# Shaping a nanobody against a rubrerythrin domain protein

The starting design is a 117-residue nanobody that sits against a largely helical face of its target, a bacterial rubrerythrin diiron-binding domain-containing protein. Every structure and outcome here is computed, and none is measured.

Target: MARGAPMDQKKAYGPHEAVTLGLELEIAGYNFYTRVAQAATDYRIRDLFQHLANSEKEHRRVIKEEIEPIFAPEWYREEDQEMMAQYLRKIEKQPVFPNPEKAEAIVRGADSAIKAIDIGILAEKQAVEYFLFLRDATRDGTGKQAFDRLRLEEVKHLKLLNDLKKDLLA

Starting nanobody: QVQLAESGGGLVQPGGSLRLSCSASGGISSAANMGWYRQAPGKQRELVASIDTLIDPTTNYADSVKGRFTISRDNVEKRVYLEMNNLKPEDTAVYYCNAKILGFDYWGQGTQVTVSS

Predicted structure:
Amino acid sequence: MARGAPMDQKKAYGPHEAVTLGLELEIAGYNFYTRVAQAATDYRIRDLFQHLANSEKEHRRVIKEEIEPIFAPEWYREEDQEMMAQYLRKIEKQPVFPNPEKAEAIVRGADSAIKAIDIGILAEKQAVEYFLFLRDATRDGTGKQAFDRLRLEEVKHLKLLNDLKKDLLA
Amino acid sequence: QVQLAESGGGLVQPGGSLRLSCSASGGISSAANMGWYRQAPGKQRELVASIDTLIDPTTNYADSVKGRFTISRDNVEKRVYLEMNNLKPEDTAVYYCNAKILGFDYWGQGTQVTVSS
Repeated sequence: MARGAPMDQKKAYGPHEAVTLGLELEIAGYNFYTRVAQAATDYRIRDLFQHLANSEKEHRRVIKEEIEPIFAPEWYREEDQEMMAQYLRKIEKQPVFPNPEKAEAIVRGADSAIKAIDIGILAEKQAVEYFLFLRDATRDGTGKQAFDRLRLEEVKHLKLLNDLKKDLLA
Repeated sequence: QVQLAESGGGLVQPGGSLRLSCSASGGISSAANMGWYRQAPGKQRELVASIDTLIDPTTNYADSVKGRFTISRDNVEKRVYLEMNNLKPEDTAVYYCNAKILGFDYWGQGTQVTVSS
């Protein structure tokens, strides 16, 4: 998670700001997954986390280059904007992805693979819920399809992480 | 605002059947998890059945209702249902519809189910 000004300052969360904050979360995910992949000695961990990192980068590109340029305020219902704002404030107070210093401690510590997988599972569950909400809150058909595509990719990632965890604990 | 409304409760004899329905408004169709909870007098609210569509659709049932109750979901009409068969006096409770959206719980007002001879 990027470390910026506290969200409890009266920052307005319109639909555009929600998308922009989501890009910061994708950057945090990319950085964490990349560091885990770089530190991994088990080929299965390295390959999965490199795949996750690449996917976060592609998701950021889709949002920034394909969704943001055609984004319009009327895409979202006003009532859904406040729910999104509350959610983003919750995530900022309790970020799923560790900052770079904590990430380094995790990858160098005991049980680093399982800890990284657990963080990934929580993050991917959060991403599935996030994109599901955006898909249903978005009235624009193109935006709806884009968010649903991103949601389905995160579902695949969640399955891969769960499967790998099961294999490692067997 | 997300609003949940239950219907279908009532008085029924042991062995009877009821179908509970929950309708949702305000974007509730995006909920990955919806379910039914119940609360008998003097007891804590407990899970009865849930349906989770976060990954693949899966259902979860309290042991006391397995084989007798069935949860289902109609995303087109934005409804969740609880089919209750072979009802027993211990099923007597207020039944609440629940939806989990972005980590927040939403509840209906509840519908009374009473099973007595």

Numbering runs sequentially along each chain, without an antibody scheme. In CDR1, S30 rests against target L132 and D136. In CDR2, L54 and I55 meet target K125, V128, V155, L158 and K159. In CDR3, I101, L102, F104 and Y106 cover target M83, Q86, Y87, K90, E129 and F133.

Each round makes replacements in the reference, the best nanobody so far, and is compared with it.

## Round 1: S30→D

S30 in CDR1 touches target L132 and D136. Is S30→D predicted to be deleterious to binding?

Yes, deleterious, and the reference stays. No reliable pose emerges, possibly because the new carboxylate repels target D136.

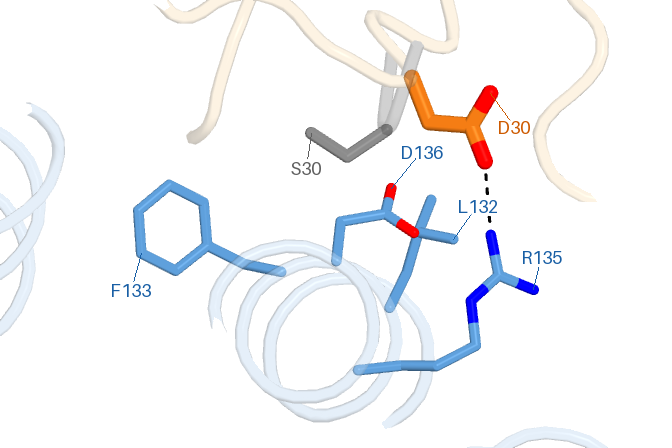
S30→D near target L132, F133, R135 and D136, with the old side chain gray, the new one orange and target residues blue. Dashes in these pictures mark polar contacts in a single prediction; the description keeps to bonds found in a majority of the models.

## Round 2: L102→S

L102 in CDR3 lies against target M83, Y87, E129 and F133. Would the L102→S variant lose grip?

Yes, its predicted grip loosens, so leucine stays. The pose becomes uncertain; serine is probably too small and polar for this largely hydrophobic patch.

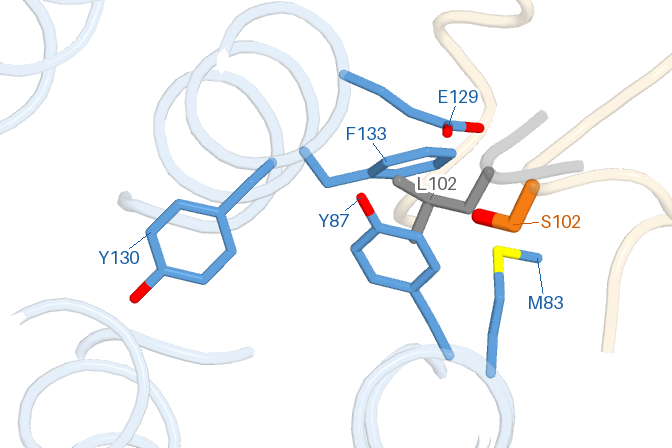
L102→S with target M83, Y87, E129, Y130 and F133.

## Round 3: I101→F

I101 in CDR3 touches only target M83. What verdict would you give I101→F?

Very favourable: predicted binding rises sharply, and this becomes the reference. F101 keeps target M83 and reaches E129 and F133, while the nanobody's G27 backbone gains a hydrogen bond to target D80. The broad ring probably covers surface that isoleucine leaves open.

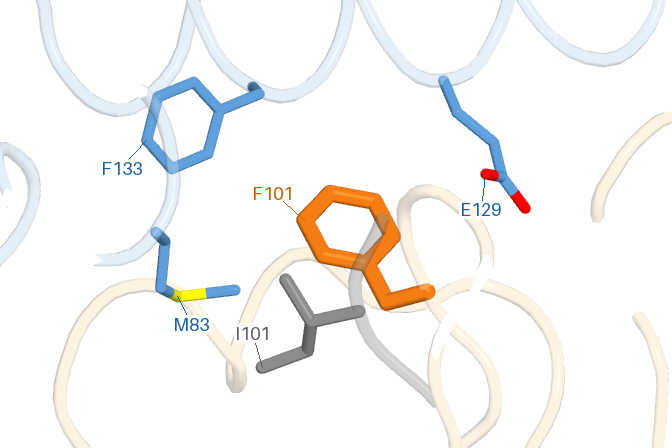
I101→F with target M83, E129 and F133.

## Round 4: L54→N

L54 in CDR2 leans on target K125 and V128. Is predicted binding stronger or weaker with L54→N?

Much weaker, so leucine stays. The variant has no dependable pose. A polar amide likely matches valine and the lysine's hydrocarbon stem poorly.

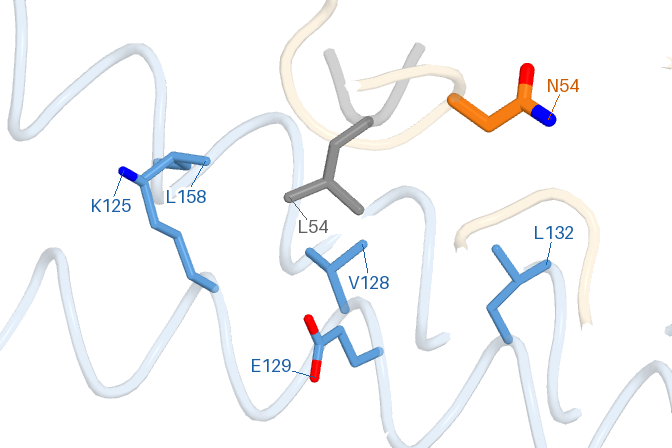
L54→N with target K125, V128, E129, L132 and L158.

## Round 5: F101→H

F101 spans target M83, E129 and F133. Is F101→H expected to harm binding?

Yes, severely, and the reference stands. The nanobody cannot be placed with confidence, suggesting that a smaller, more polar ring is inadequate here.

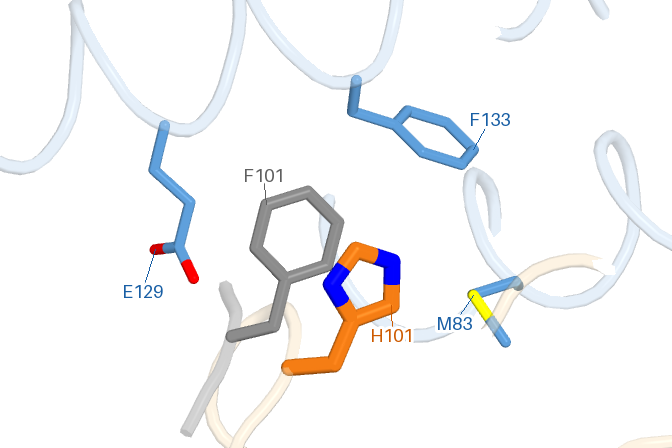
F101→H with target M83, E129 and F133.

## Round 6: I55→E

I55 in CDR2 now touches target L158 and K159. Would I55→E loosen the grip?

Yes, the modelled grip loosens, and the replacement is dropped. E55 keeps target L158 and hydrogen-bonds to N162 but loses K159; nanobody S30 regains target L132. The new bond may not repay the cost of partly burying a charge.

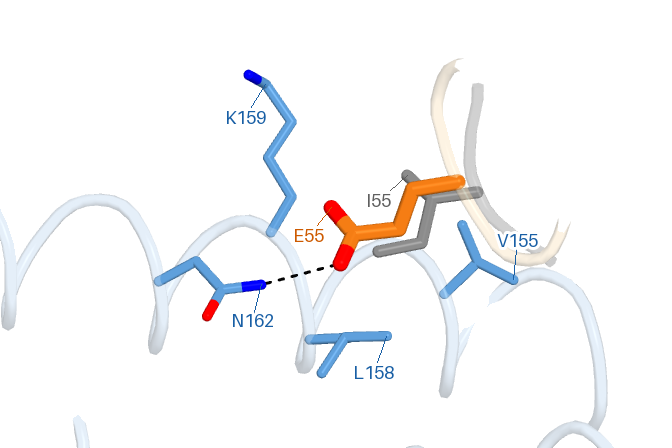
I55→E with target V155, L158, K159 and N162.

## Round 7: I55→Y and G103→L

I55 touches target L158 and K159, while G103 in CDR3 only grazes target K90 and E129. What is your verdict on the pair?

Favourable: predicted binding rises, and both enter the reference. Y55 keeps the old contacts and adds target N162, with a hydrogen bond. L103 meets target Y87, K90 and Q126, and nanobody S30 regains target L132. Extra coverage plausibly helps, but neither replacement can be credited alone.

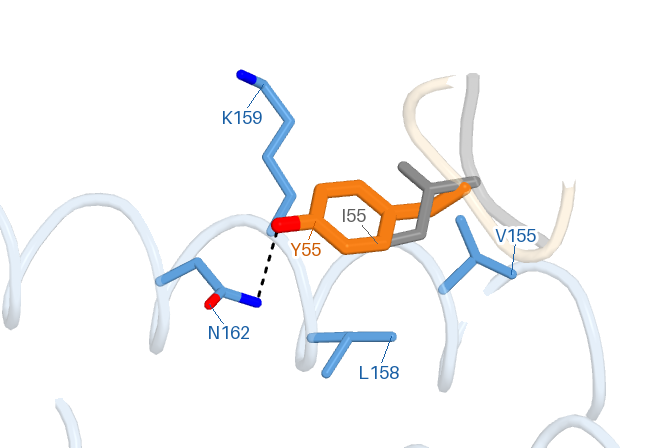
I55→Y with target V155, L158, K159 and N162.

## Round 8: I28→F

I28 in CDR1 rests on target M83. Stronger or weaker with I28→F?

Much weaker, by prediction, so isoleucine stays. F28 makes no lasting target contact, perhaps because its ring cannot fit where isoleucine does.

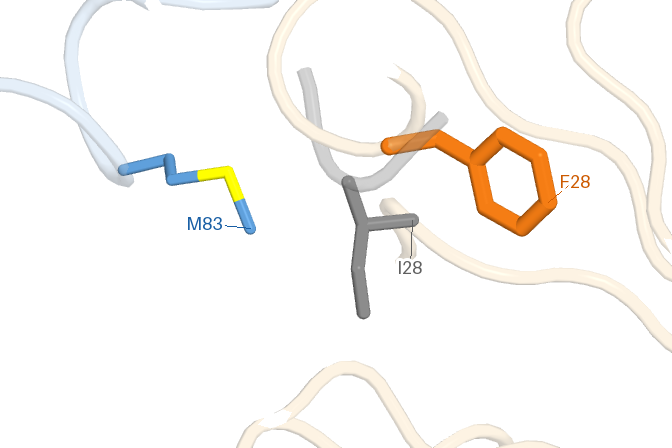
I28→F with target M83.

## Round 9: F101→M

F101 contacts target M83, E129 and F133. Is F101→M predicted to be deleterious?

Yes, strongly, and the reference holds. The pose shifts, leaving M101 against target Y87 and E129. Nanobody I28, S30 and L102 lose target M83, L132 and Y87 respectively, while its Q1, S29 and S30 find target E82, F133 and R135. A flexible chain apparently cannot substitute for the flat ring.

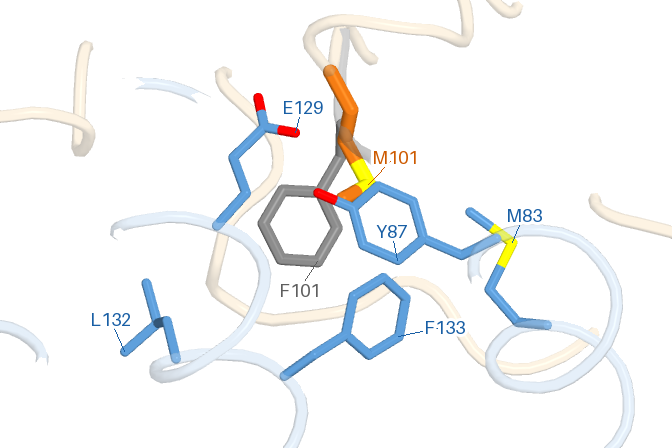
F101→M with target M83, Y87, E129, L132 and F133.

## Round 10: G27→T and L102→F

G27 in CDR1 brushes target R77, D80, M83 and F133. L102 touches target Y87, E129 and F133, its backbone hydrogen-bonding to E129. Would this variant lose grip?

Yes, its computed grip loosens greatly, and neither is kept. T27 hydrogen-bonds to target D80 and touches F133, while F102 adds target M83, M84 and Y130. These gains do not explain the decline, and either replacement could be responsible.

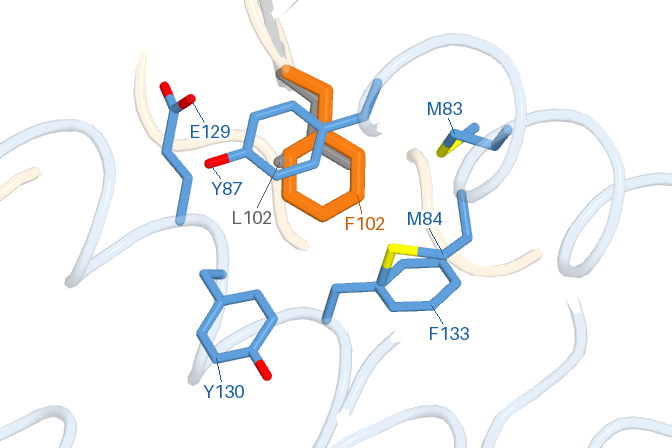
L102→F with target M83, M84, Y87, E129, Y130 and F133.

## Round 11: L102→I

L102 sits against target Y87, E129 and F133. What verdict does L102→I earn?

Unfavourable: predicted binding falls, and leucine remains. I102 keeps target E129 but trades Y87 and F133 for K125 and Q126. Nanobody F101 loses target F133 and L103 loses target Y87 and Q126, although F104 gains that Y87. Branching nearer the backbone seems to unsettle the loop.

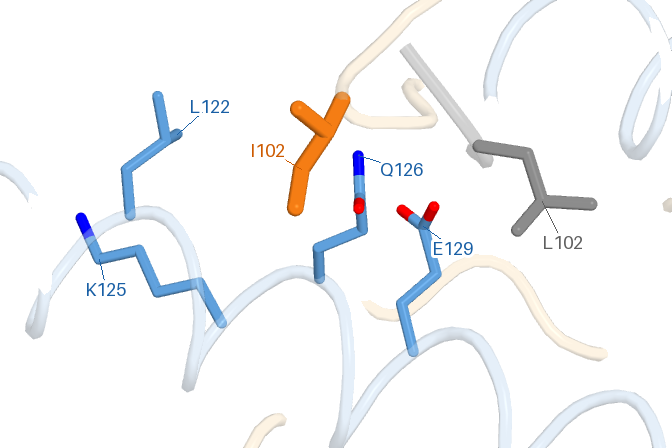
L102→I, with the old binder laid onto the new pose, beside target L122, K125, Q126 and E129.

## Round 12: A32→P

A32 in CDR1 has no consistent target contact. Stronger or weaker with A32→P?

Stronger, by prediction, making this the new reference. P32 touches target E129 and L132. Its ring adds nonpolar surface and may also steady the loop.

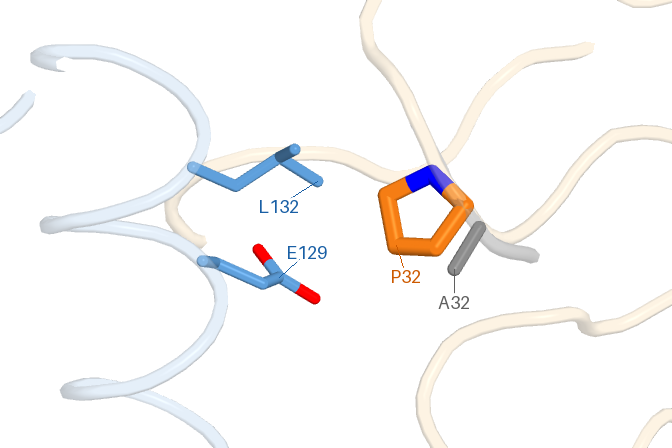
A32→P with target E129 and L132.

## Round 13: L54→P

L54 now meets target K125, V128 and L158. Is L54→P expected to be deleterious?

Yes, and the reference is unchanged. P54 gives up those contacts and merely skims target R151. Like asparagine, proline probably lacks the nonpolar reach this patch needs.

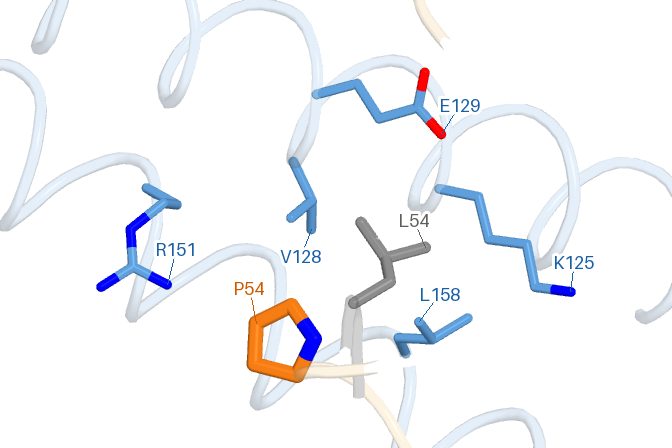
L54→P with target K125, V128, E129, R151 and L158.

## Round 14: F101→Y

F101 lies against target M83, E129 and F133. Would F101→Y lose grip?

No, its predicted grip is about the same, and the reference keeps phenylalanine. Y101 retains those contacts, adds target L132 and hydrogen-bonds to the target's F133 backbone. Nanobody Q1, V2 and G27 also gain contact with target E79. The shared six-membered ring appears to be what matters.

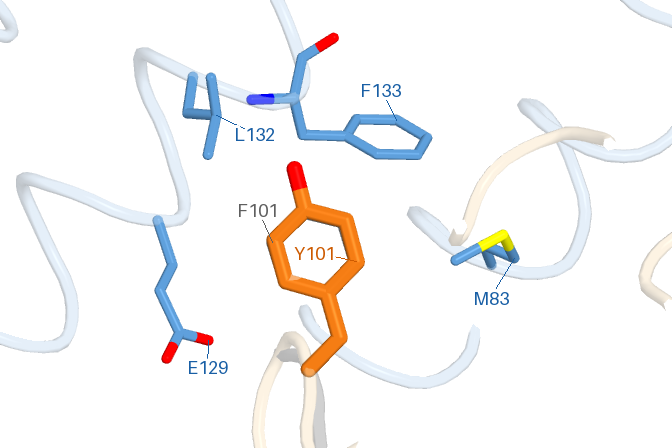
F101→Y with target M83, E129, L132 and F133.

## Round 15: F101→M and L102→F

Together, F101 and L102 cover target M83, Y87, E129 and F133. What is your verdict on this pair?

Very unfavourable: predicted binding drops steeply, and both are discarded. M101 keeps the old contacts and F102 adds target M83 and Y130, but nanobody L103 loses target Y87. F101→M fares badly alone, so it may suffice to explain this.

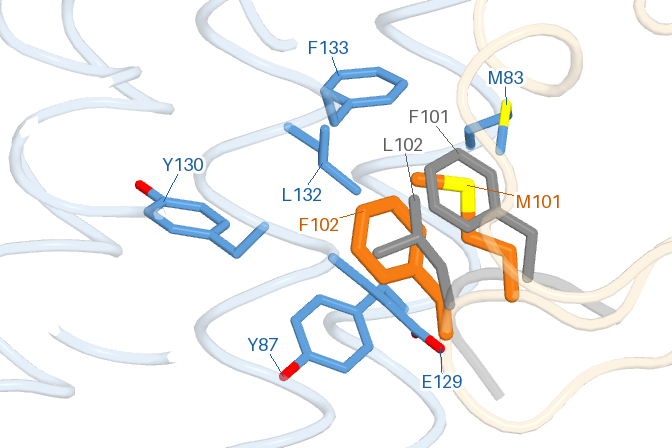
F101→M and L102→F with target M83, Y87, E129, Y130, L132 and F133.

## Round 16: Y55→Q and L102→W

Y55 touches target L158 and K159, and L102 touches target Y87, E129 and F133. Stronger or weaker with both replaced?

Much weaker in the model, so the reference stands. Q55 trades target K159 for V155 and a hydrogen bond to N162. W102 adds target M83, M84 and Y130, while nanobody L103 and Y106 lose target Y87 and M83 respectively. Tryptophan may crowd its neighbours, though its effect is not isolated.

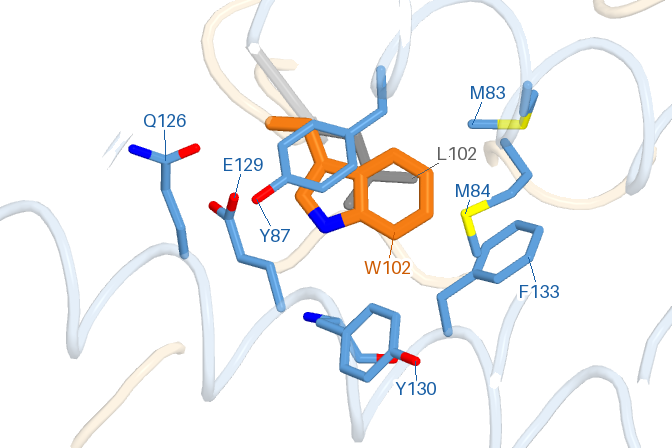
L102→W with target M83, M84, Y87, Q126, E129, Y130 and F133.

## Round 17: G26→P and Y106→N

G26 in CDR1 lightly touches target R77, E79 and D80. Y106 in CDR3 rests on target M83 and hydrogen-bonds to Q86. Is the pair predicted to be deleterious?

Yes, and neither carries forward. P26 meets target R77, but N106 has no stable target contact. Nanobody L103 loses target Q126, while F104 gains target Y87. Losing tyrosine's contacts is a plausible cause, though proline could contribute.

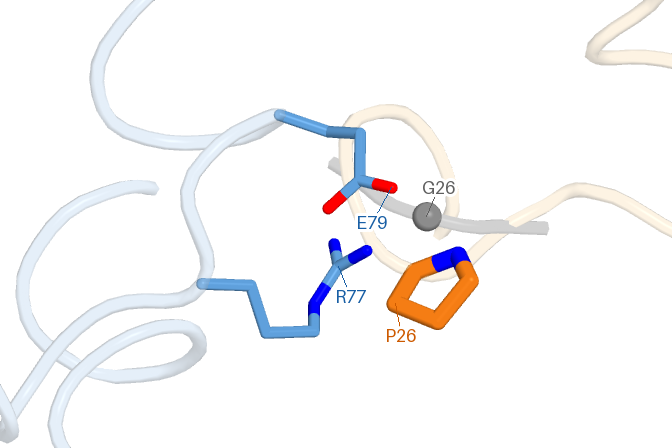
G26→P with target R77 and E79.

## Round 18: L102→Q and F104→T

L102 contacts target Y87, E129 and F133, and F104 in CDR3 contacts target Q86 and K90. Would this variant lose grip?

Yes, its predicted grip is far looser, and the reference stays. Q102 keeps target Y87, F133 and the backbone bond to E129. T104 and the nanobody's L103 backbone hydrogen-bond to target K90, but contacts with target Q86 and Q126 are lost from these positions. Polar bonds seem poor compensation for hydrophobic coverage, though blame cannot be divided.

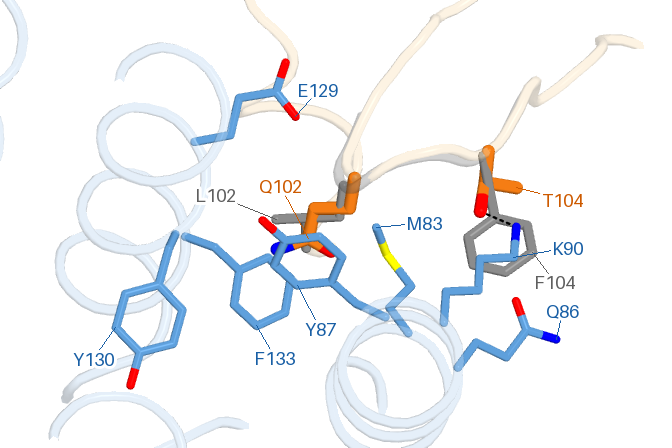
L102→Q and F104→T with target M83, Q86, Y87, K90, E129, Y130 and F133.

## What this target wants

The best design, from round 12, carries A32→P, I55→Y, I101→F and G103→L. It has a confidently modelled interface and is predicted to bind far better than the start.

Final nanobody: QVQLAESGGGLVQPGGSLRLSCSASGGISSAPNMGWYRQAPGKQRELVASIDTLYDPTTNYADSVKGRFTISRDNVEKRVYLEMNNLKPEDTAVYYCNAKFLLFDYWGQGTQVTVSS

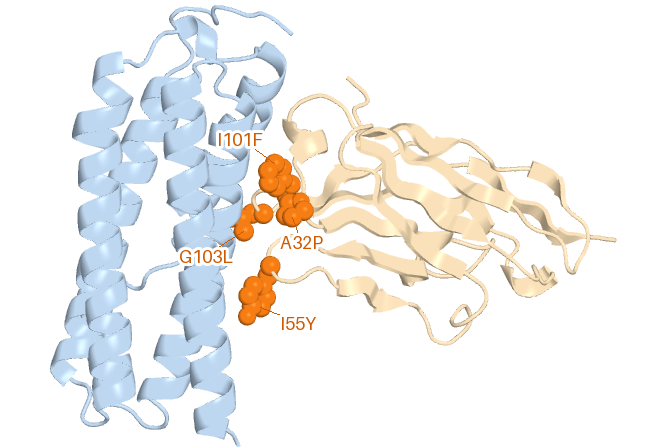
The final complex, with the target pale blue, the binder pale orange and side chains that differ from the start as orange spheres.

The predictions favour a hydrophobic CDR3 at the centre. Position 101 suits phenylalanine or tyrosine against target M83, E129 and F133. Position 102 does best with leucine against target Y87 and F133, its backbone bonded to target E129. Nanobody L103, F104 and Y106 extend the coverage to target Q86, K90 and Q126, although none is tested alone.

In CDR1, the predictions favour isoleucine at 28 against target M83, serine over aspartate at 30 beside target D136, and proline at 32 against target E129 and L132. In CDR2, they favour leucine at 54 against target K125, V128 and L158. Tyrosine at 55 covers target L158 and K159, but its support is shared with G103→L, and its bond to target N162 is absent from the final model.

The predictions argue against acidic residues at 30 or 55, phenylalanine at 28, asparagine or proline at 54, histidine or methionine at 101, and serine or isoleucine at 102. Aromatics at 102 also fare badly, though only in paired replacements. Extra contacts and hydrogen bonds do not by themselves improve predicted binding; well-fitted nonpolar side chains appear to matter more.